Biochemist: The target is an exosome protein from Candidatus Nanopusillus sp.

Target sequence: MRISHIKIRVIAYDWDDPEELKKKLLEFLEGLPKEDLEKIEIKETKGTGLVSTFLTVYELNLKSKRHIITFLKNLIEKLSSLNELYKNINYDENYSMYIRLDKDLLVNKNIAKPVYARDVFHIKISFNMPHKTEEKVLNELKGVIDKLSQKK

Starting minibinder: MSEEEREELIEEFREKLDKEYEEIFKKYDNNDIDGAIKALEKIMKKYGVPDEDIKEFIKKFKSFSDDFFKLVGAEALVDESRKYLEKKKEKKLQ

In silico complex, binder last:
């Protein structure tokens, strides 16, 4: 598998319930053995907001194949549309993928809807392969997702 | 106007802002934070925010430590500016 790691992040502002956000982060890991879950920490970083008084960043960093695959399985189950996912990927200069999911829909409806410019759960997918291009990394992600969908 | 009509107008405004903010997220993902800030200033001017308020908003954002700035980046700037503009729209509809 050419996916090296996945980072999932959400910002909790004054208007959010941080326990609901942390719960939704951990729901992406549903199905992992308890041994794995005990080793996974939600990284928490606190700071000052601009409109809000404070903000807190919650982050998961998934580096193992088992954790990455479990995350992708749970994402697929919650996705509003696989086509919307593929059409709403942003890429950086190193061909990491950035996917944003609507925060309100995920928290309140358990729907992972890819969006651009809303308050979001932020997903970064990084790849370990030579001579990366958008096409190569997209095909790698599609290949992994296709295998996960066929095992059902 | 009814509360339902107000809520529909606010949601329409949110959807409009989402489309206008797309460029900012692309700049942010490519580590073009200065470009994301400039694009945000343009949006805030479009919606009638005075220049001094825009400068103060950006000054607050830039007062974060370097490590925290990298973590929250333009995403927090966008999220909080959108909340600001939505509140301003809500007050106009009262």
């Amino acid at each position: 598998m050419r996916i090296s790691h996945i980072k999932i992040r959400v910002i909790a502002y004054d208007w959010d319930d941080p326990e609901e956000l942390k719960k939704k982060l951990l729901e992406f890991l549903e199905g992992l053995p308890k041994e794995d879950l005990e080793k996974i920490e939600i990284k928490e970083t606190k700071g000052t907001g601009l409109v809000s008084t404070f903000l807190t960043v919650y982050e998961l960093n998934l580096k193992s194949k088992r954790h990455i695959i479990t995350f992708l399985k749970n994402l697929i189950e919650k996705l509003s549309s696989l086509n919307e996912l593929y059409k709403n990927i942003n890429y950086d200069e190193n061909y990491s993928m950035y996917i944003r999911l609507d925060k309100d829909l995920l928290v309140n409806k358990n729907i992972a809807k890819p969006v651009y410019a809303r308050d979001v759960f932020h997903i970064k997918i990084s790849f370990n392969m030579p001579h990366k291009t958008e096409e190569k990394v997209l095909n790698e992600l599609k290949g992994v997702i296709d295998k996960l969908s066929q095992k059902k | 106007m009814s509360e339902e009509e107000r809520e529909e107008l606010i949601e329409e405004f949110r959807e409009k802002l989402d489309k206008e903010y797309e460029e900012i997220f692309k700049k942010y993902d490519n580590n073009d934070i200065d470009g994301a800030i400039k694009a945000l200033e343009k949006i805030m001017k479009k919606y009638g925010v005075p220049d001094e308020d825009i400068k103060e908003f950006i000054k607050k954002f830039k007062s974060f430590s370097d490590d925290f700035f990298k973590l929250v980046g333009a995403e927090a700037l966008v999220d909080e500016s959108r909340k600001y503009l939505e509140k301003k729209k809500e007050k106009k509809l009262q």

Structural biologist: The structures and binding changes are all computed predictions, not laboratory measurements.

Biochemist: Does the binder substitution L71I tend to improve or spoil predicted binding?

Structural biologist: It seems to do neither, so L71 stays. Both side chains rest against target T45 and V57, and the backbone hydrogen bond to target R9 survives.

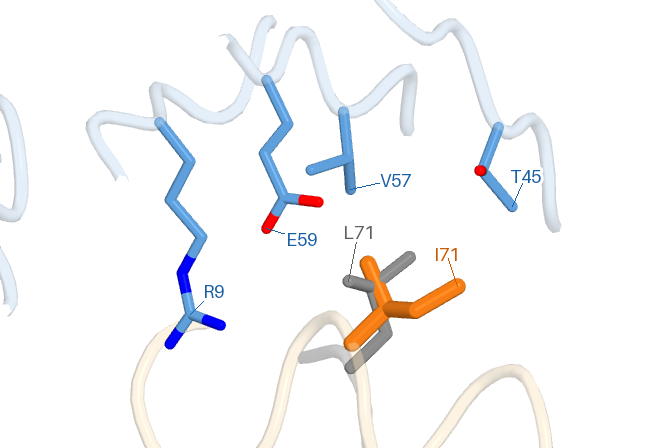
L71I beside target R9, T45, V57 and E59, with the old side chain gray, the new one orange and target residues blue. Here and below, any dashes link polar atoms that lie close in one sampled model; the discussion ignores those that don't recur across predictions.

Biochemist: Does N30R weaken or strengthen the modelled grip?

Structural biologist: It strengthens it, and R30 is carried forward. From helix 1, asparagine only grazes target Y91, D92 and E93; arginine grazes Y91, E93 and E134. Positive charge plausibly suits this acidic patch. Binder K60 also gains a hydrogen bond to the target's L50 backbone.

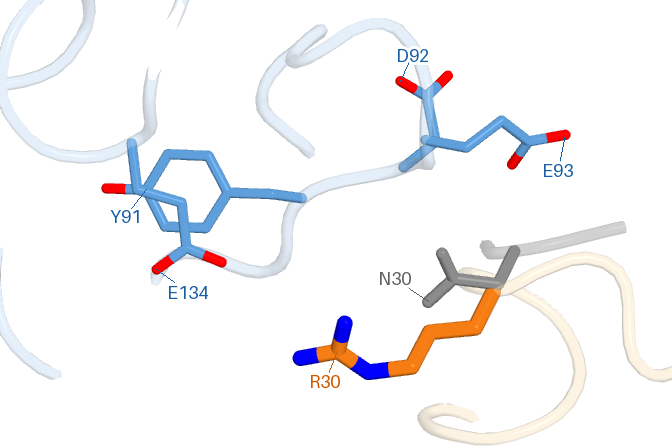
N30R beside target Y91, D92, E93 and E134.

Biochemist: Would one expect F25S to bind less well than the best design so far?

Structural biologist: No, better binding is expected, so S25 is kept. Phenylalanine lies against target R100, Y116 and A117, whereas serine hydrogen-bonds to the Y116 backbone. Binder V78 and D79 gain contacts with target A117 and D119, though binder E75 loses a hydrogen bond to target H122. A small polar residue may let the surfaces settle together.

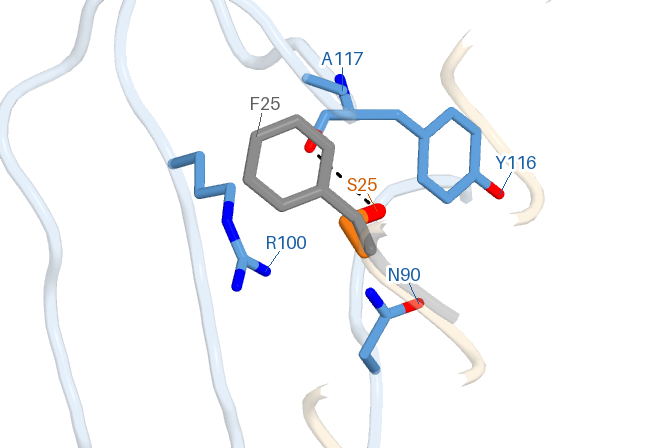
F25S beside target N90, R100, Y116 and A117.

Biochemist: Does E80L make the binder less effective in the predictions?

Structural biologist: Yes, far less, so E80 stays. From helix 5, glutamate hydrogen-bonds to the target's loop backbone at L50, V51 and S52, and touches its Y13 and G49. Leucine cannot make those bonds and retains only V51. The pose shifts, and binder E11 loses its salt bridge to target R118.

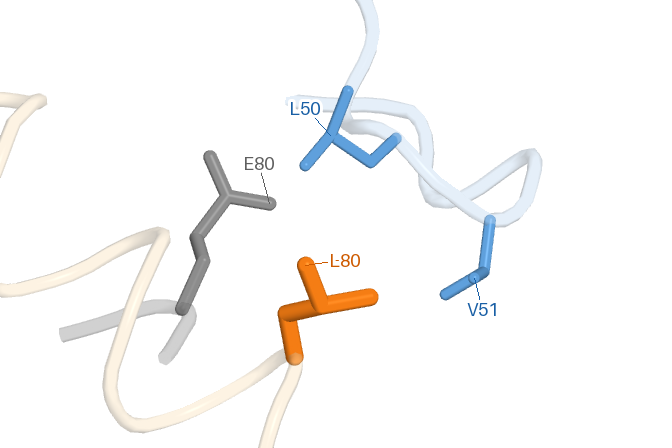
E80L beside target L50 and V51, with the old binder laid onto the new pose.

Biochemist: Is Y21R predicted to improve or spoil binding?

Structural biologist: To spoil it badly, so Y21 remains. This helix 1 tyrosine only brushes target A117, and with arginine the binder cannot be placed reliably. Repulsion from target R118 is conceivable, but the contacts don't explain the loss.

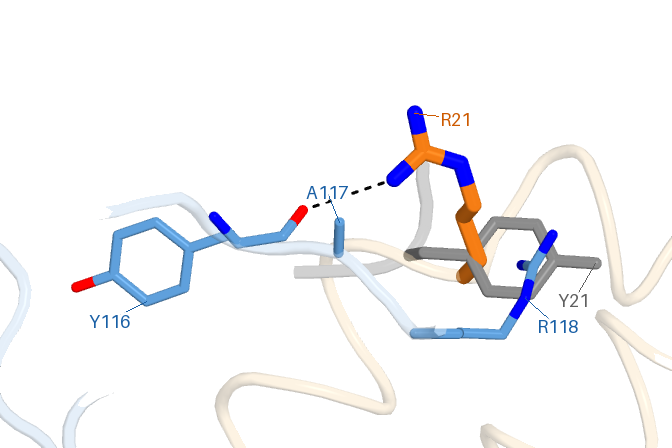
Y21R beside target Y116, A117 and R118.

Biochemist: Does D67E loosen or tighten the computed grip?

Structural biologist: It tightens it, and E67 joins the best design so far. Neither residue at this helix 4 position contacts the target steadily. Elsewhere, binder S25 gains a hydrogen bond to target N90, and binder R30 a salt bridge to target E134, so the benefit may be indirect.

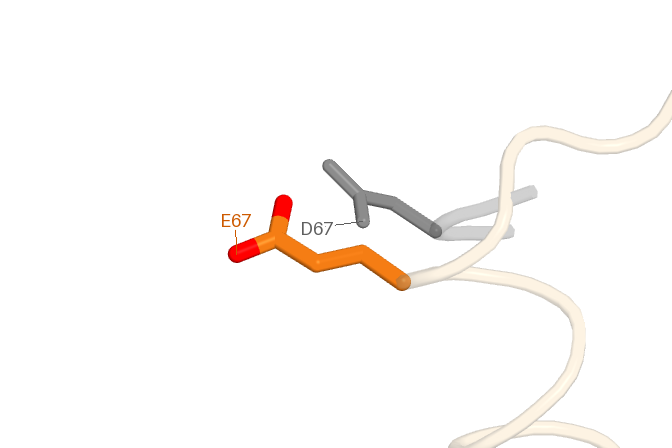
D67E, with no target residue close enough to draw.

Biochemist: Is weaker binding predicted for V72I?

Structural biologist: No, comparable binding is predicted, and V72 stays. Both helix 4 residues touch target I11, although isoleucine loses a backbone hydrogen bond to target R9. Binder S25's bond to target N90 also disappears, suggesting that it is dispensable.

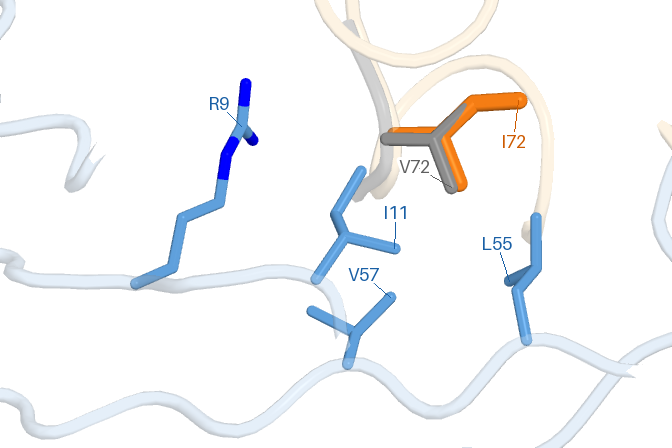
V72I beside target R9, I11, L55 and V57.

Biochemist: Does A76V render the modelled binder less effective?

Structural biologist: Yes, less effective, so A76 is retained. This helix 5 alanine skims target I11, Y13 and L50; valine presses against target L55. Contacts along binder helix 1 rearrange, and R30 loses its bridge to target E134. The extra bulk may disturb how the binder sits.

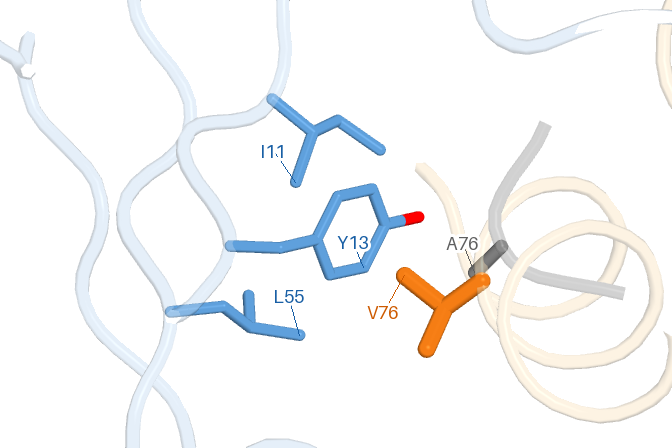
A76V beside target I11, Y13 and L55.

Biochemist: Does E80V tend to help or harm predicted binding?

Structural biologist: It harms it greatly and is dropped. Valine keeps only target V51, losing glutamate's hydrogen bonds to the loop backbone, while binder F57 and K60 lose contacts with target L50. As with leucine, hydrophobic contact seems a poor replacement for those bonds.

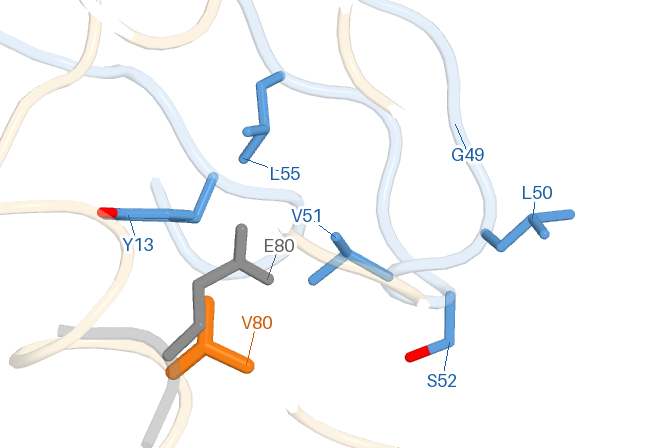
E80V beside target Y13, G49, L50, V51, S52 and L55.

Biochemist: Does R30S weaken or strengthen the predicted grip?

Structural biologist: It weakens it, so R30 stays. The salt bridge to target E134 gives way to a faint contact with target E93. Being short and neutral, serine presumably gains little from the acidic patch.

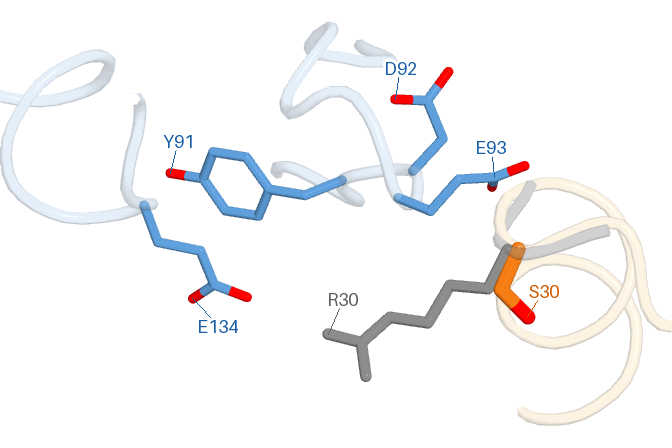
R30S beside target Y91, D92, E93 and E134.

Biochemist: Would one expect F64R to bind less well than the best design so far?

Structural biologist: No, similar binding is expected, and F64 remains. In this binder loop, both residues lean on target L50, and arginine adds a hydrogen bond to the target's T48 backbone. Its long hydrocarbon stem may stand in for the ring.

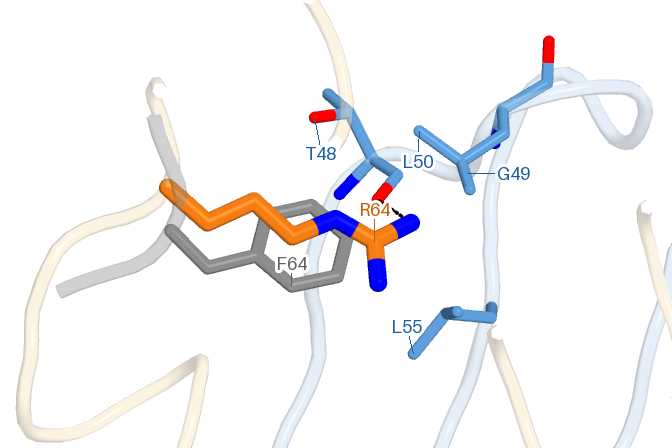
F64R beside target T48, G49, L50 and L55.

Biochemist: Is R82E predicted to make the binder less effective?

Structural biologist: Yes, much less, so R82 stays. This helix 5 arginine hydrogen-bonds to the target's A117 backbone and lies along its R118, despite their like charges. Glutamate scarcely reaches target R118 and D119, and binder D18 loses its salt bridge to R118. Reach and hydrogen-bond donation seem to outweigh simple charge matching here.

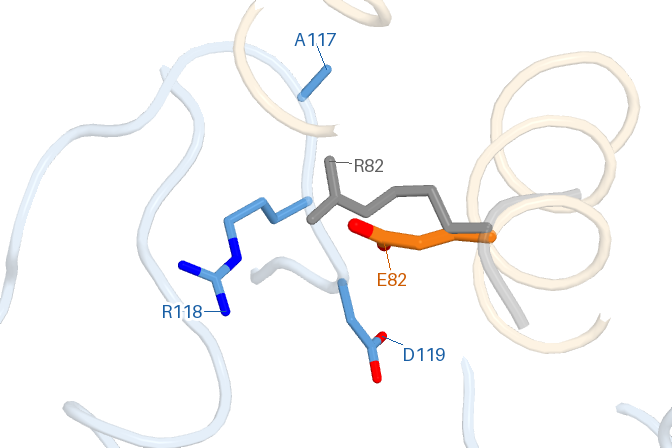
R82E beside target A117, R118 and D119.

Biochemist: Does F57L improve or spoil computed binding?

Structural biologist: It spoils it, and F57 is kept. The helix 3 ring rests on target L50, whereas leucine only grazes L50 and V51. Binder Y84 also loses contact with target V51. Leucine probably covers this hydrophobic loop less fully.

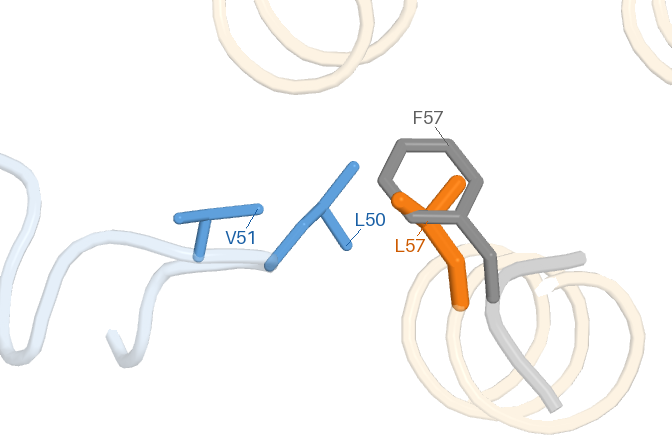
F57L beside target L50 and V51.

Biochemist: Does R30Y loosen or tighten the modelled grip?

Structural biologist: It loosens it, so R30 remains. Tyrosine settles against target R100 instead of pairing with E134, and binder D29 loses its contacts with target N90. The new packing apparently cannot repay the lost polar interactions.

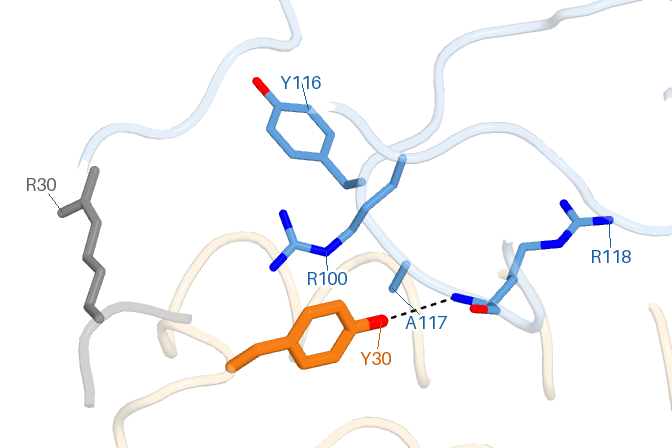
R30Y beside target R100, Y116, A117 and R118, with the old binder laid onto the new pose.

Biochemist: Is E80K expected to bind less well than the best design so far?

Structural biologist: Yes, far weaker binding is predicted at this step, and E80 is kept. Lysine retains only the contact with target Y13, and binder F57 loses its hold on target L50. Like leucine and valine, its side chain cannot accept hydrogen bonds from the loop's backbone amides, which is probably why all three fare so poorly.

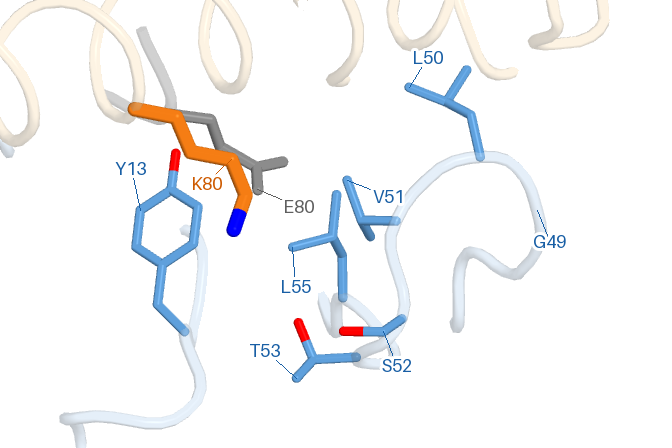
E80K beside target Y13, G49, L50, V51, S52, T53 and L55.

Biochemist: Is R30N predicted to render the binder less effective?

Structural biologist: Yes, far less, so R30 stays. Restoring asparagine trades the bridge to target E134 for a glancing contact with Y91. Binder S25 and D29 lose contacts with target N90, and binder V72 its backbone bond to target R9. Lost charge fits all the replacements here, though it doesn't explain why asparagine fares worst.

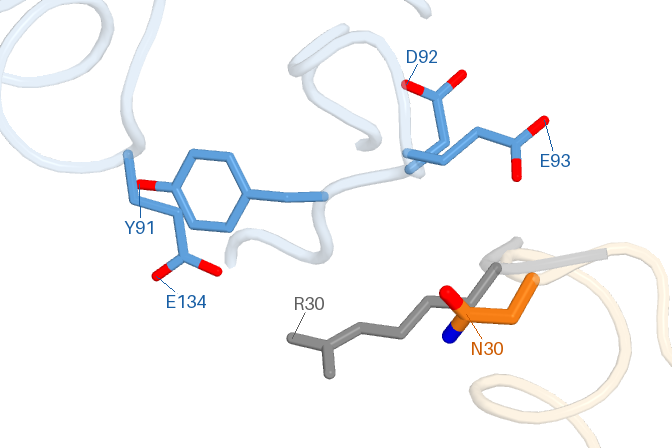
R30N beside target Y91, D92, E93 and E134.

Biochemist: Which design is best overall?

Structural biologist: The one carrying F25S+N30R+D67E, which is predicted to bind far better than the start.

Final minibinder: MSEEEREELIEEFREKLDKEYEEISKKYDRNDIDGAIKALEKIMKKYGVPDEDIKEFIKKFKSFSDEFFKLVGAEALVDESRKYLEKKKEKKLQ

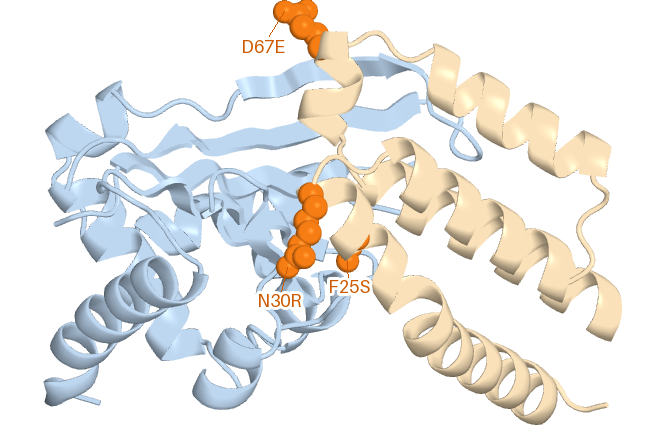
The whole final complex, with the target pale blue, the binder pale orange and the side chains changed by F25S+N30R+D67E as orange spheres.

Biochemist: What does this target want from a binder?

Structural biologist: The predictions favor glutamate at binder position 80, bonding to the target's backbone from L50 to S52, with the ring of binder F57 covering target L50. They favor arginine at 30, facing target E134, and at 82, reaching the target's A117 backbone. Small side chains suit binder positions 25 and 76, and glutamate at 67 seems to help indirectly. Binder D18, D29 and E75, though never varied, supply acidic partners for the target's arginines, while binder F68, L71 and V72 lay hydrophobic side chains across its strands.

The predictions tolerate isoleucine at 71 or 72 and arginine at 64. They argue against hydrophobic or positive residues at 80, neutral ones at 30, charge reversal at 82, arginine at 21, leucine at 57 and added bulk at 76.